# Designing an antibody against a carrier domain

Where charged and greasy side chains lie side by side, a binder must cover the hydrocarbon without stranding charges away from water. That is the problem on the largely helical surface of this carrier domain-containing protein from Rhizocola hellebori. All structures and binding effects here are predicted, not measured.

Target: MVQDTISDVVIEILARHTGLAPEEITPSLYVRDDLGLDSIDAAEIMLVLEKRTGRRCEVDEARTINTVSDIIATISSGSTA

Starting antibody Fv: VH: QVQLVQSGAEVKKPGSSVKVSCKASGGSFNNNQFSWVRQAPGQGLEWMGWINQKQDVQNYAQKFQGRVIITADESSNTAYMELNSLKSEDTAVYYCAKKLGRRRRRRRRRRRRSTFIWGQGTMVTVSS VL: DIVLTQTPLSLPVSLGDQASISCRSSQSFKLFNDDNVFHWYLQKPGQSPKLLIYKTSNRYSGVPDRFSGSGSGTDFTLKISRVEAEDLGVYFCSQFIFHIPITFGAGTKLELK

Co-folded model of the target and the binder:
Amino acid sequence: MVQDTISDVVIEILARHTGLAPEEITPSLYVRDDLGLDSIDAAEIMLVLEKRTGRRCEVDEARTINTVSDIIATISSGSTA
Amino acid sequence: QVQLVQSGAEVKKPGSSVKVSCKASGGSFNNNQFSWVRQAPGQGLEWMGWINQKQDVQNYAQKFQGRVIITADESSNTAYMELNSLKSEDTAVYYCAKKLGRRRRRRRRRRRRSTFIWGQGTMVTVSS
Amino acid sequence: DIVLTQTPLSLPVSLGDQASISCRSSQSFKLFNDDNVFHWYLQKPGQSPKLLIYKTSNRYSGVPDRFSGSGSGTDFTLKISRVEAEDLGVYFCSQFIFHIPITFGAGTKLELK
């Protein structure tokens, strides 16, 4: 399904960035407190996501991202638009 | 401590190309991210582009799109910047910069910090 | 499209003075529930930029405590409590921008009166 495919892409990108195994990256994890990602990591990851998915995340959308599932939801919603 | 060592100065004719290398040593990081920035004499800093080799992604400033090629070799931890169709206004010092992050100490106790370190710069002079 | 505006562009000082340099971003944003962060660099003639302050207020290794950074949102400041001769040069602010990983201010030249 399209949402499941986007979830796999997000998890893969986060795994490559953090060095964690994909199995360690679950949707409920907080990007800052659990994955240790700061705003510079965030800008990097969102650029990679844009290049891989074609979905550009806007500034207003990025402000609400706190968890892995928030990333997935944000990218998925743009894909349906 | 991480160090970036760039290739030496070059003198080029208009219309030619230059390829500058940037070798990173002294650190262990999981991403191979490099940025390239230039500074014309007496001018400010101008970002040219960026590569993340682990993610297989490059991004170039629009001004340089089509003229710049940024690559990296993970095995040697070396990034390259090639600038084609050189003009006199491309005369500048070219810097590589690498994102530094600390390894997460037990993941829970220490946040990853993102900073950049810079190479020593490579003077490229374009003149007839 | 993102612009960092540094003020002043030139800052004449006497040794021992306090100095203050401002950097303003044309846009404010927060990524991963973390403020966008500013870095400060010093570039001496013939040298590459050297990191002074990362993530707004953190001094890089070996940077004297007379340097301090502060700010939030779009407005950021670098302060030097007592300027020394080795502090002279051009100061650049830098911001990690959502669609362009690194953006720089035009620089502030700290120079003797």

Numbering runs sequentially along each chain. Antibody residues are marked VH or VL, and their contact partners belong to the target.

## Variant 1

VH Q55 hydrogen-bonds to the target's I13 backbone, VL F32 nestles among V31, L37, A42, M46, I65 and I71, and VL V37 grazes S39. What follows from VH Q55S with VL F32Y/V37T?

Result: Predicted binding is greatly reduced, and the start remains the running best. No reliable pose emerges. A hydroxyl may suit the greasy pocket poorly, but no substitution is isolated.

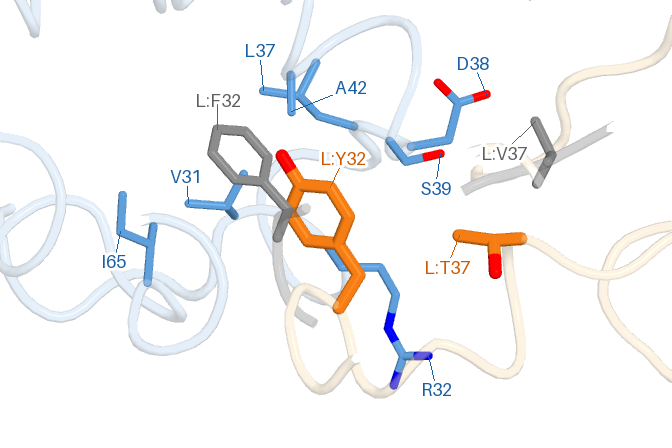
VL F32Y/V37T near target V31, L37 and S39, with old side chains gray, new ones orange and target residues blue. The close-ups each come from a single predicted structure, whose polar contacts are dashed; the discussion ignores those that don't recur across predictions.

## Variant 2

VL F29 touches V59, VL F98 covers M46, C57 and A62, and VL H99 meets R56. How does VL F29V/F98A/H99R fare?

Result: Predicted binding is essentially unchanged, so the start stays. Valine loses steady contact and alanine keeps only M46. Arginine forms a salt bridge with E50, perhaps compensating, though it also nears the positive R56.

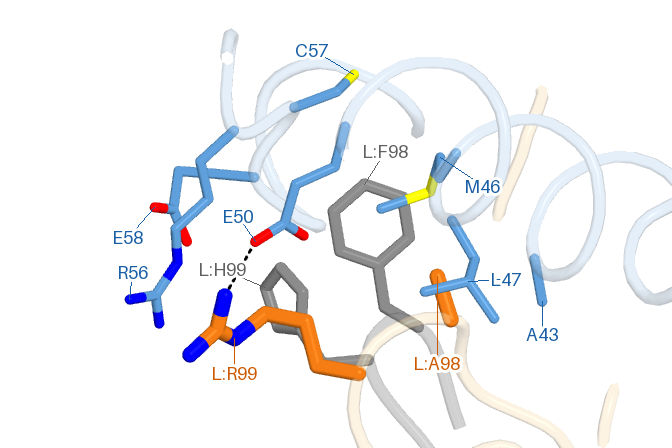
VL F98A/H99R near target M46, E50 and R56.

## Variant 3

VL F32 fills its pocket while the VL N33 backbone hydrogen-bonds to R32. What does VL F32E/N33W do?

Result: The pair is expected to reduce affinity and is dropped. The pose is uncertain, but burying a carboxylate among hydrocarbons would probably be costly.

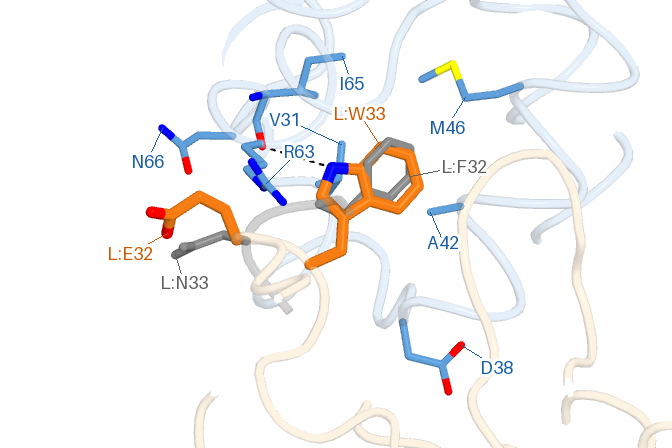
VL F32E/N33W near target V31, M46 and I65.

## Variant 4

VH K54 makes a backbone hydrogen bond to R16, and VL F96 lies against I40, A43 and E44. What about VH K54T with VL F96I?

Result: Predicted affinity increases, making this the running best. Threonine packs against R16, isoleucine keeps only I40, and VL D34 and H99 gain hydrogen bonds. Removing a positive charge near R16 may help, though either substitution could be responsible.

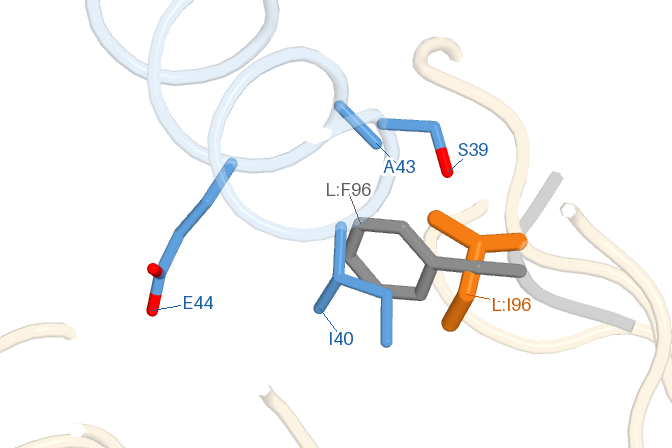
VL F96I near target I40, A43 and E44.

## Variant 5

VL F32 still occupies its pocket, and VL I96 touches I40. How does VL F32D/I96M compare?

Result: It is far inferior by the score and is discarded. No pose is dependable. As with glutamate, the cost of stripping water from an acid is a likely cause.

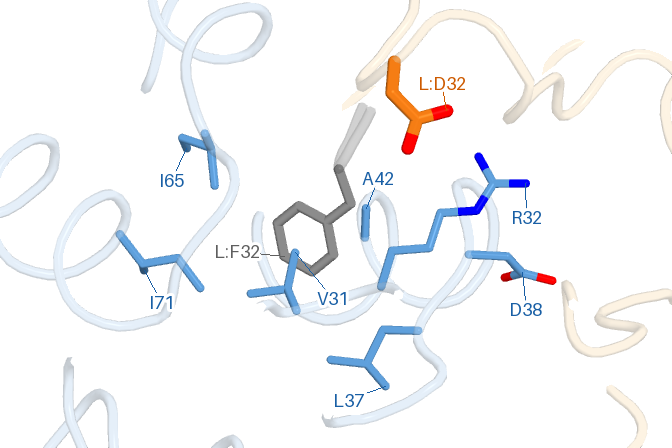
VL F32D, overlaid on the earlier pose, near target V31, L37 and I71.

## Variant 6

Neither VH G101 nor VH R113, both in the third VH binding loop, steadily touches the target. What happens with VH G101K/R113N?

Result: Predicted binding is improved, and both join the running best. Lysine forms salt bridges with D38 and D41 and hydrogen-bonds to the G36 backbone, while asparagine only brushes D38. Charge pairing with this acidic patch is the likeliest explanation.

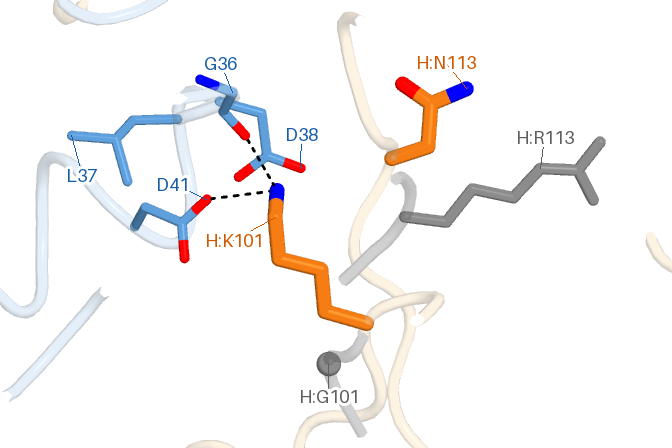
VH G101K/R113N near target G36, D38 and D41.

## Variant 7

VH F116 rests on I40, and VL I97 grazes A43. What is the effect of VH F116G with VL I97V?

Result: Predicted affinity decreases sharply, so neither is kept. Valine still grazes A43, but glycine loses I40, as does VH K99. Uncovering that hydrophobic side chain probably hurts.

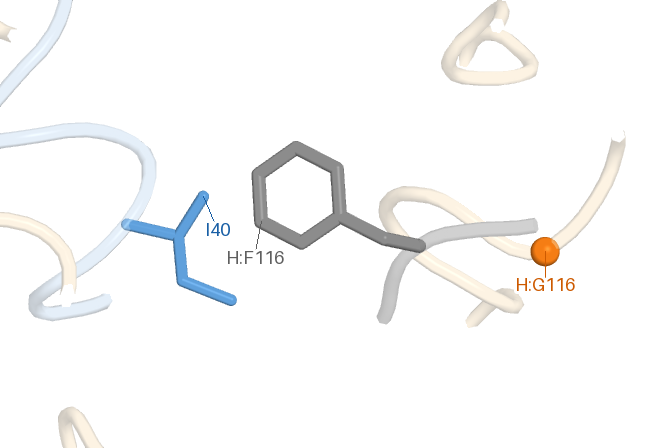
VH F116G near target I40.

## Variant 8

VH N30 has no steady partner, while VH Q55 bonds to the I13 backbone and packs against I13, R16 and V48. How does VH N30S/Q55F perform?

Result: Predicted binding is strongly reduced, and the running best stands. Serine skims R16, and phenylalanine keeps the packing but cannot hydrogen-bond. VH K101 also loses its D38 salt bridge, leaving the cause ambiguous.

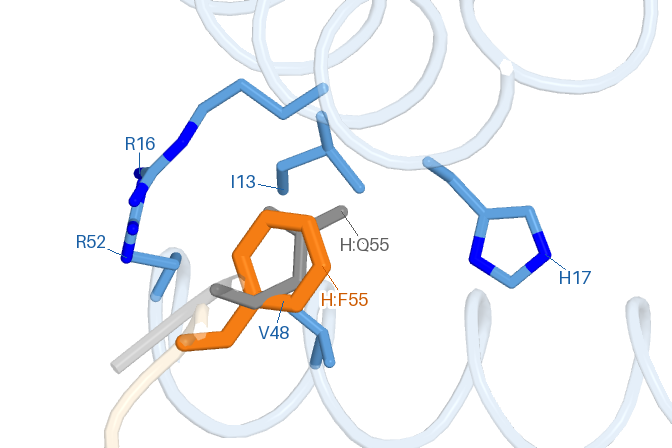
VH Q55F near target I13, R16 and V48.

## Variant 9

VH N31 hydrogen-bonds to H17 and E44, and VH S114 to D38 through both backbone and side chain. What comes of VH N31T/S114N?

Result: This variant is far inferior by the score and is set aside. Threonine loses its partners, asparagine lacks the backbone bond, and VH K101 loses its G36 and D38 bonds. The polar network seems sensitive to side-chain shape.

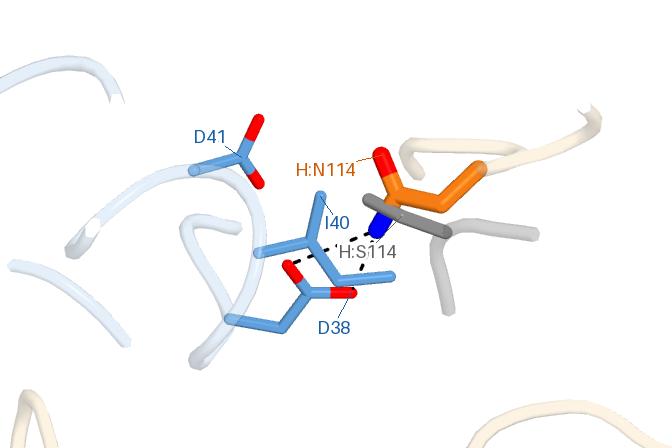
VH S114N near target D38, I40 and D41.

## Variant 10

VH R111 lies against R32, VH F116 against I40, and VL K30 bonds backbone to backbone with R63. What of VH R111K/F116I with VL K30R?

Result: A large decrease in predicted affinity rules these out. The new lysine stays near R32, but isoleucine fails to hold I40, and the R63 bond disappears. Hydrophobicity alone may be insufficient at VH 116.

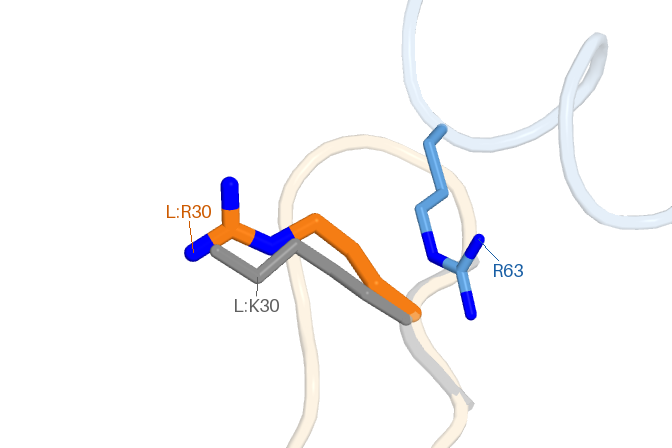
VL K30R near target R63.

## Variant 11

VH R110 makes no steady contact, and VH F116 covers I40. Where does VH R110E/F116N lead?

Result: Predicted binding is reduced, and the pair is dropped. Neither new residue engages the target, and VH S114 loses its D38 bonds. The phenyl ring may help position this loop, although the charge reversal could also matter.

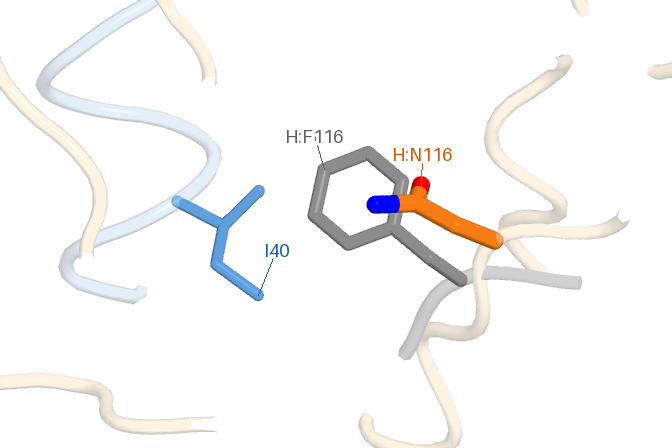
VH F116N near target I40.

## Variant 12

VH Q33 grazes E44, VH Q55 retains its I13 bond and packing, and VL I100 has no steady contact. How does VH Q33L/Q55F with VL I100L fare?

Result: The combination is expected to enhance affinity and becomes the running best. VH L33 packs against E44, VH F55 reaches H17 alongside I13, R16 and V48, and VL L100 stays uninvolved. Fuller packing may explain the gain, but variant 8 also carries Q55F, so its companions evidently matter.

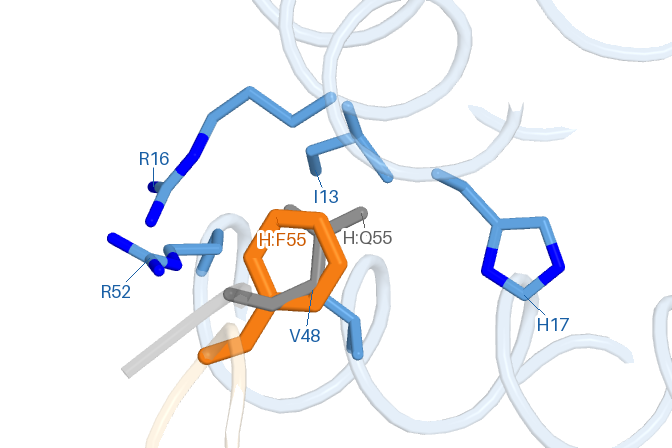
VH Q55F near target I13, R16, H17 and V48.

## Variant 13

VH Q58 skims L47 and K51, and VH R103 skims T18. What does VH Q58T/R103T do?

Result: Predicted binding is about the same, so neither is adopted. VH T58 keeps its light touch and VH T103 has no steady partner, suggesting both positions are peripheral.

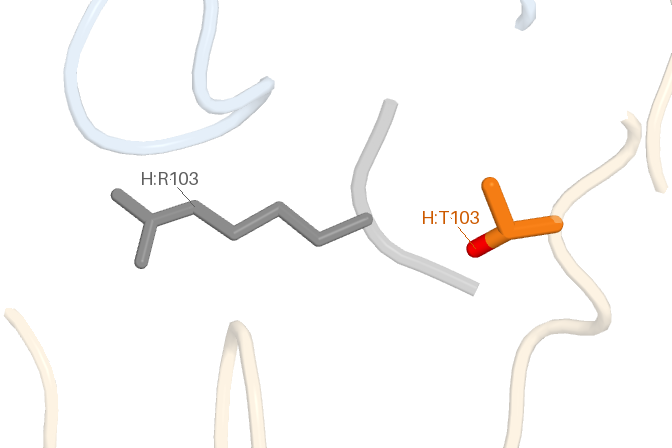
VH R103T, with the old binder overlaid on the new pose and no target residue close enough to draw.

## Variant 14

VH R111 pairs with D33 beside R32, VL K30 brushes A62 and R63, and VL F32 fills its pocket. What follows from VH R111E with VL K30V/F32W?

Result: Predicted affinity is essentially unchanged, and the running best stays. Glutamate disengages, shedding both attraction and repulsion, and valine grazes R63. Tryptophan keeps the pocket contacts and adds I45, so a larger hydrophobic ring apparently fits.

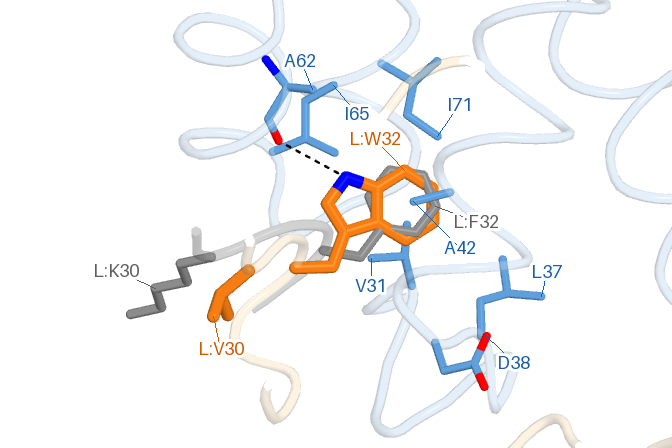
VL K30V/F32W near target V31, L37, A62 and I71.

## Variant 15

VH Q58 grazes L47 and K51, while VL L31 touches S39 and A62. How does VH Q58M with VL L31I compare?

Result: It is level by the score and is not retained. Methionine only brushes K51, and isoleucine keeps A62 but loses S39, a contact that seems dispensable.

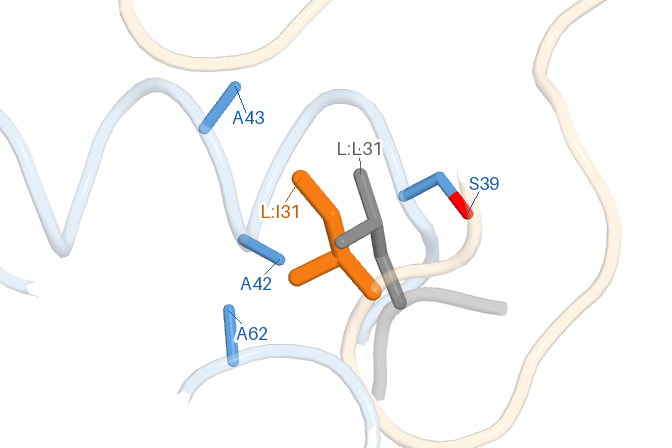
VL L31I near target S39 and A62.

## Variant 16

VH V57 meets L47, V48 and K51, VH R106 has no steady partner, and VL F32 sits in its pocket. What about VH V57F/R106K with VL F32Y?

Result: Predicted binding is greatly reduced, so none is kept. VH F57 loses V48, and lysine remains unengaged. Tyrosine shifts toward R32 and S39, keeping only A42 from the pocket. Since tryptophan fits, the hydroxyl is a likelier problem than size.

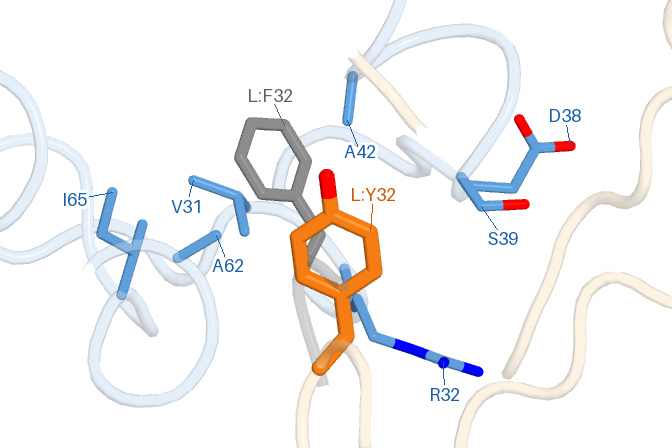
VL F32Y near target R32, S39 and A42.

## Variant 17

VH L33 packs against E44, and VL F98 spans M46, C57, E58, V59 and A62. What happens with VH L33Y and VL F98M?

Result: Predicted affinity decreases steeply, and the pair is discarded. Methionine keeps the same partners, while tyrosine only grazes E44. Tyrosine may be too bulky, but the contacts do not explain so large a loss.

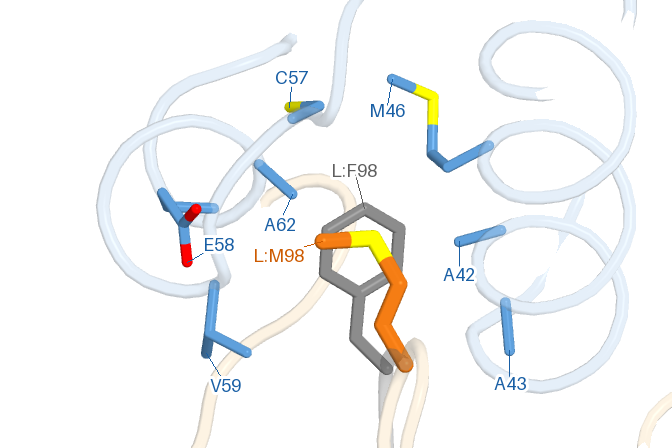
VL F98M near target M46, C57, V59 and A62.

## What this target wants

The overall best is variant 12, carrying VH Q33L/K54T/Q55F/G101K/R113N and VL F96I/I100L. Its predicted binding is greatly improved over the start, with moderate confidence in the interface.

Final design: VH: QVQLVQSGAEVKKPGSSVKVSCKASGGSFNNNLFSWVRQAPGQGLEWMGWINQTFDVQNYAQKFQGRVIITADESSNTAYMELNSLKSEDTAVYYCAKKLKRRRRRRRRRRRNSTFIWGQGTMVTVSS VL: DIVLTQTPLSLPVSLGDQASISCRSSQSFKLFNDDNVFHWYLQKPGQSPKLLIYKTSNRYSGVPDRFSGSGSGTDFTLKISRVEAEDLGVYFCSQIIFHLPITFGAGTKLELK

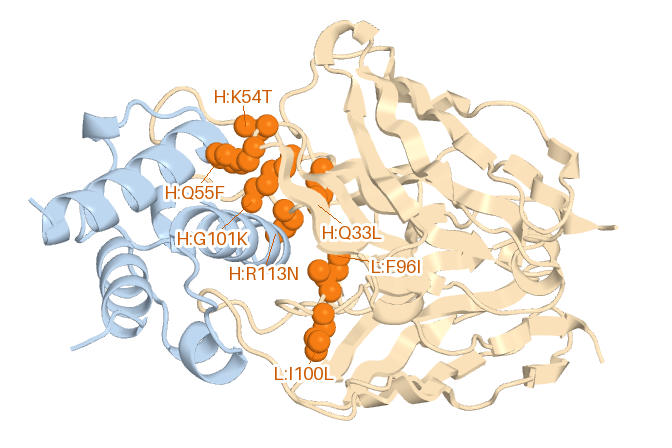
The final complex, with target pale blue, binder pale orange and substituted side chains as orange spheres.

The predictions favor a hydrophobic aromatic at VL 32, phenylalanine or tryptophan, in the pocket around target V31, L37, M46 and I71. They favor lysines at VH 99 and 101 facing the acidic D38, D41 and E44, a small hydrogen-bonding serine at VH 114, and phenylalanine at VH 116 against I40. VH L33, T54 and F55 and VL I96 supply further packing, though their individual value is unresolved.

Because substitutions are always tested together, the cautions are also inferences: avoid acids or tyrosine at VL 32, replacing the VH 116 ring with a smaller side chain, and disturbing the bonds around target D38.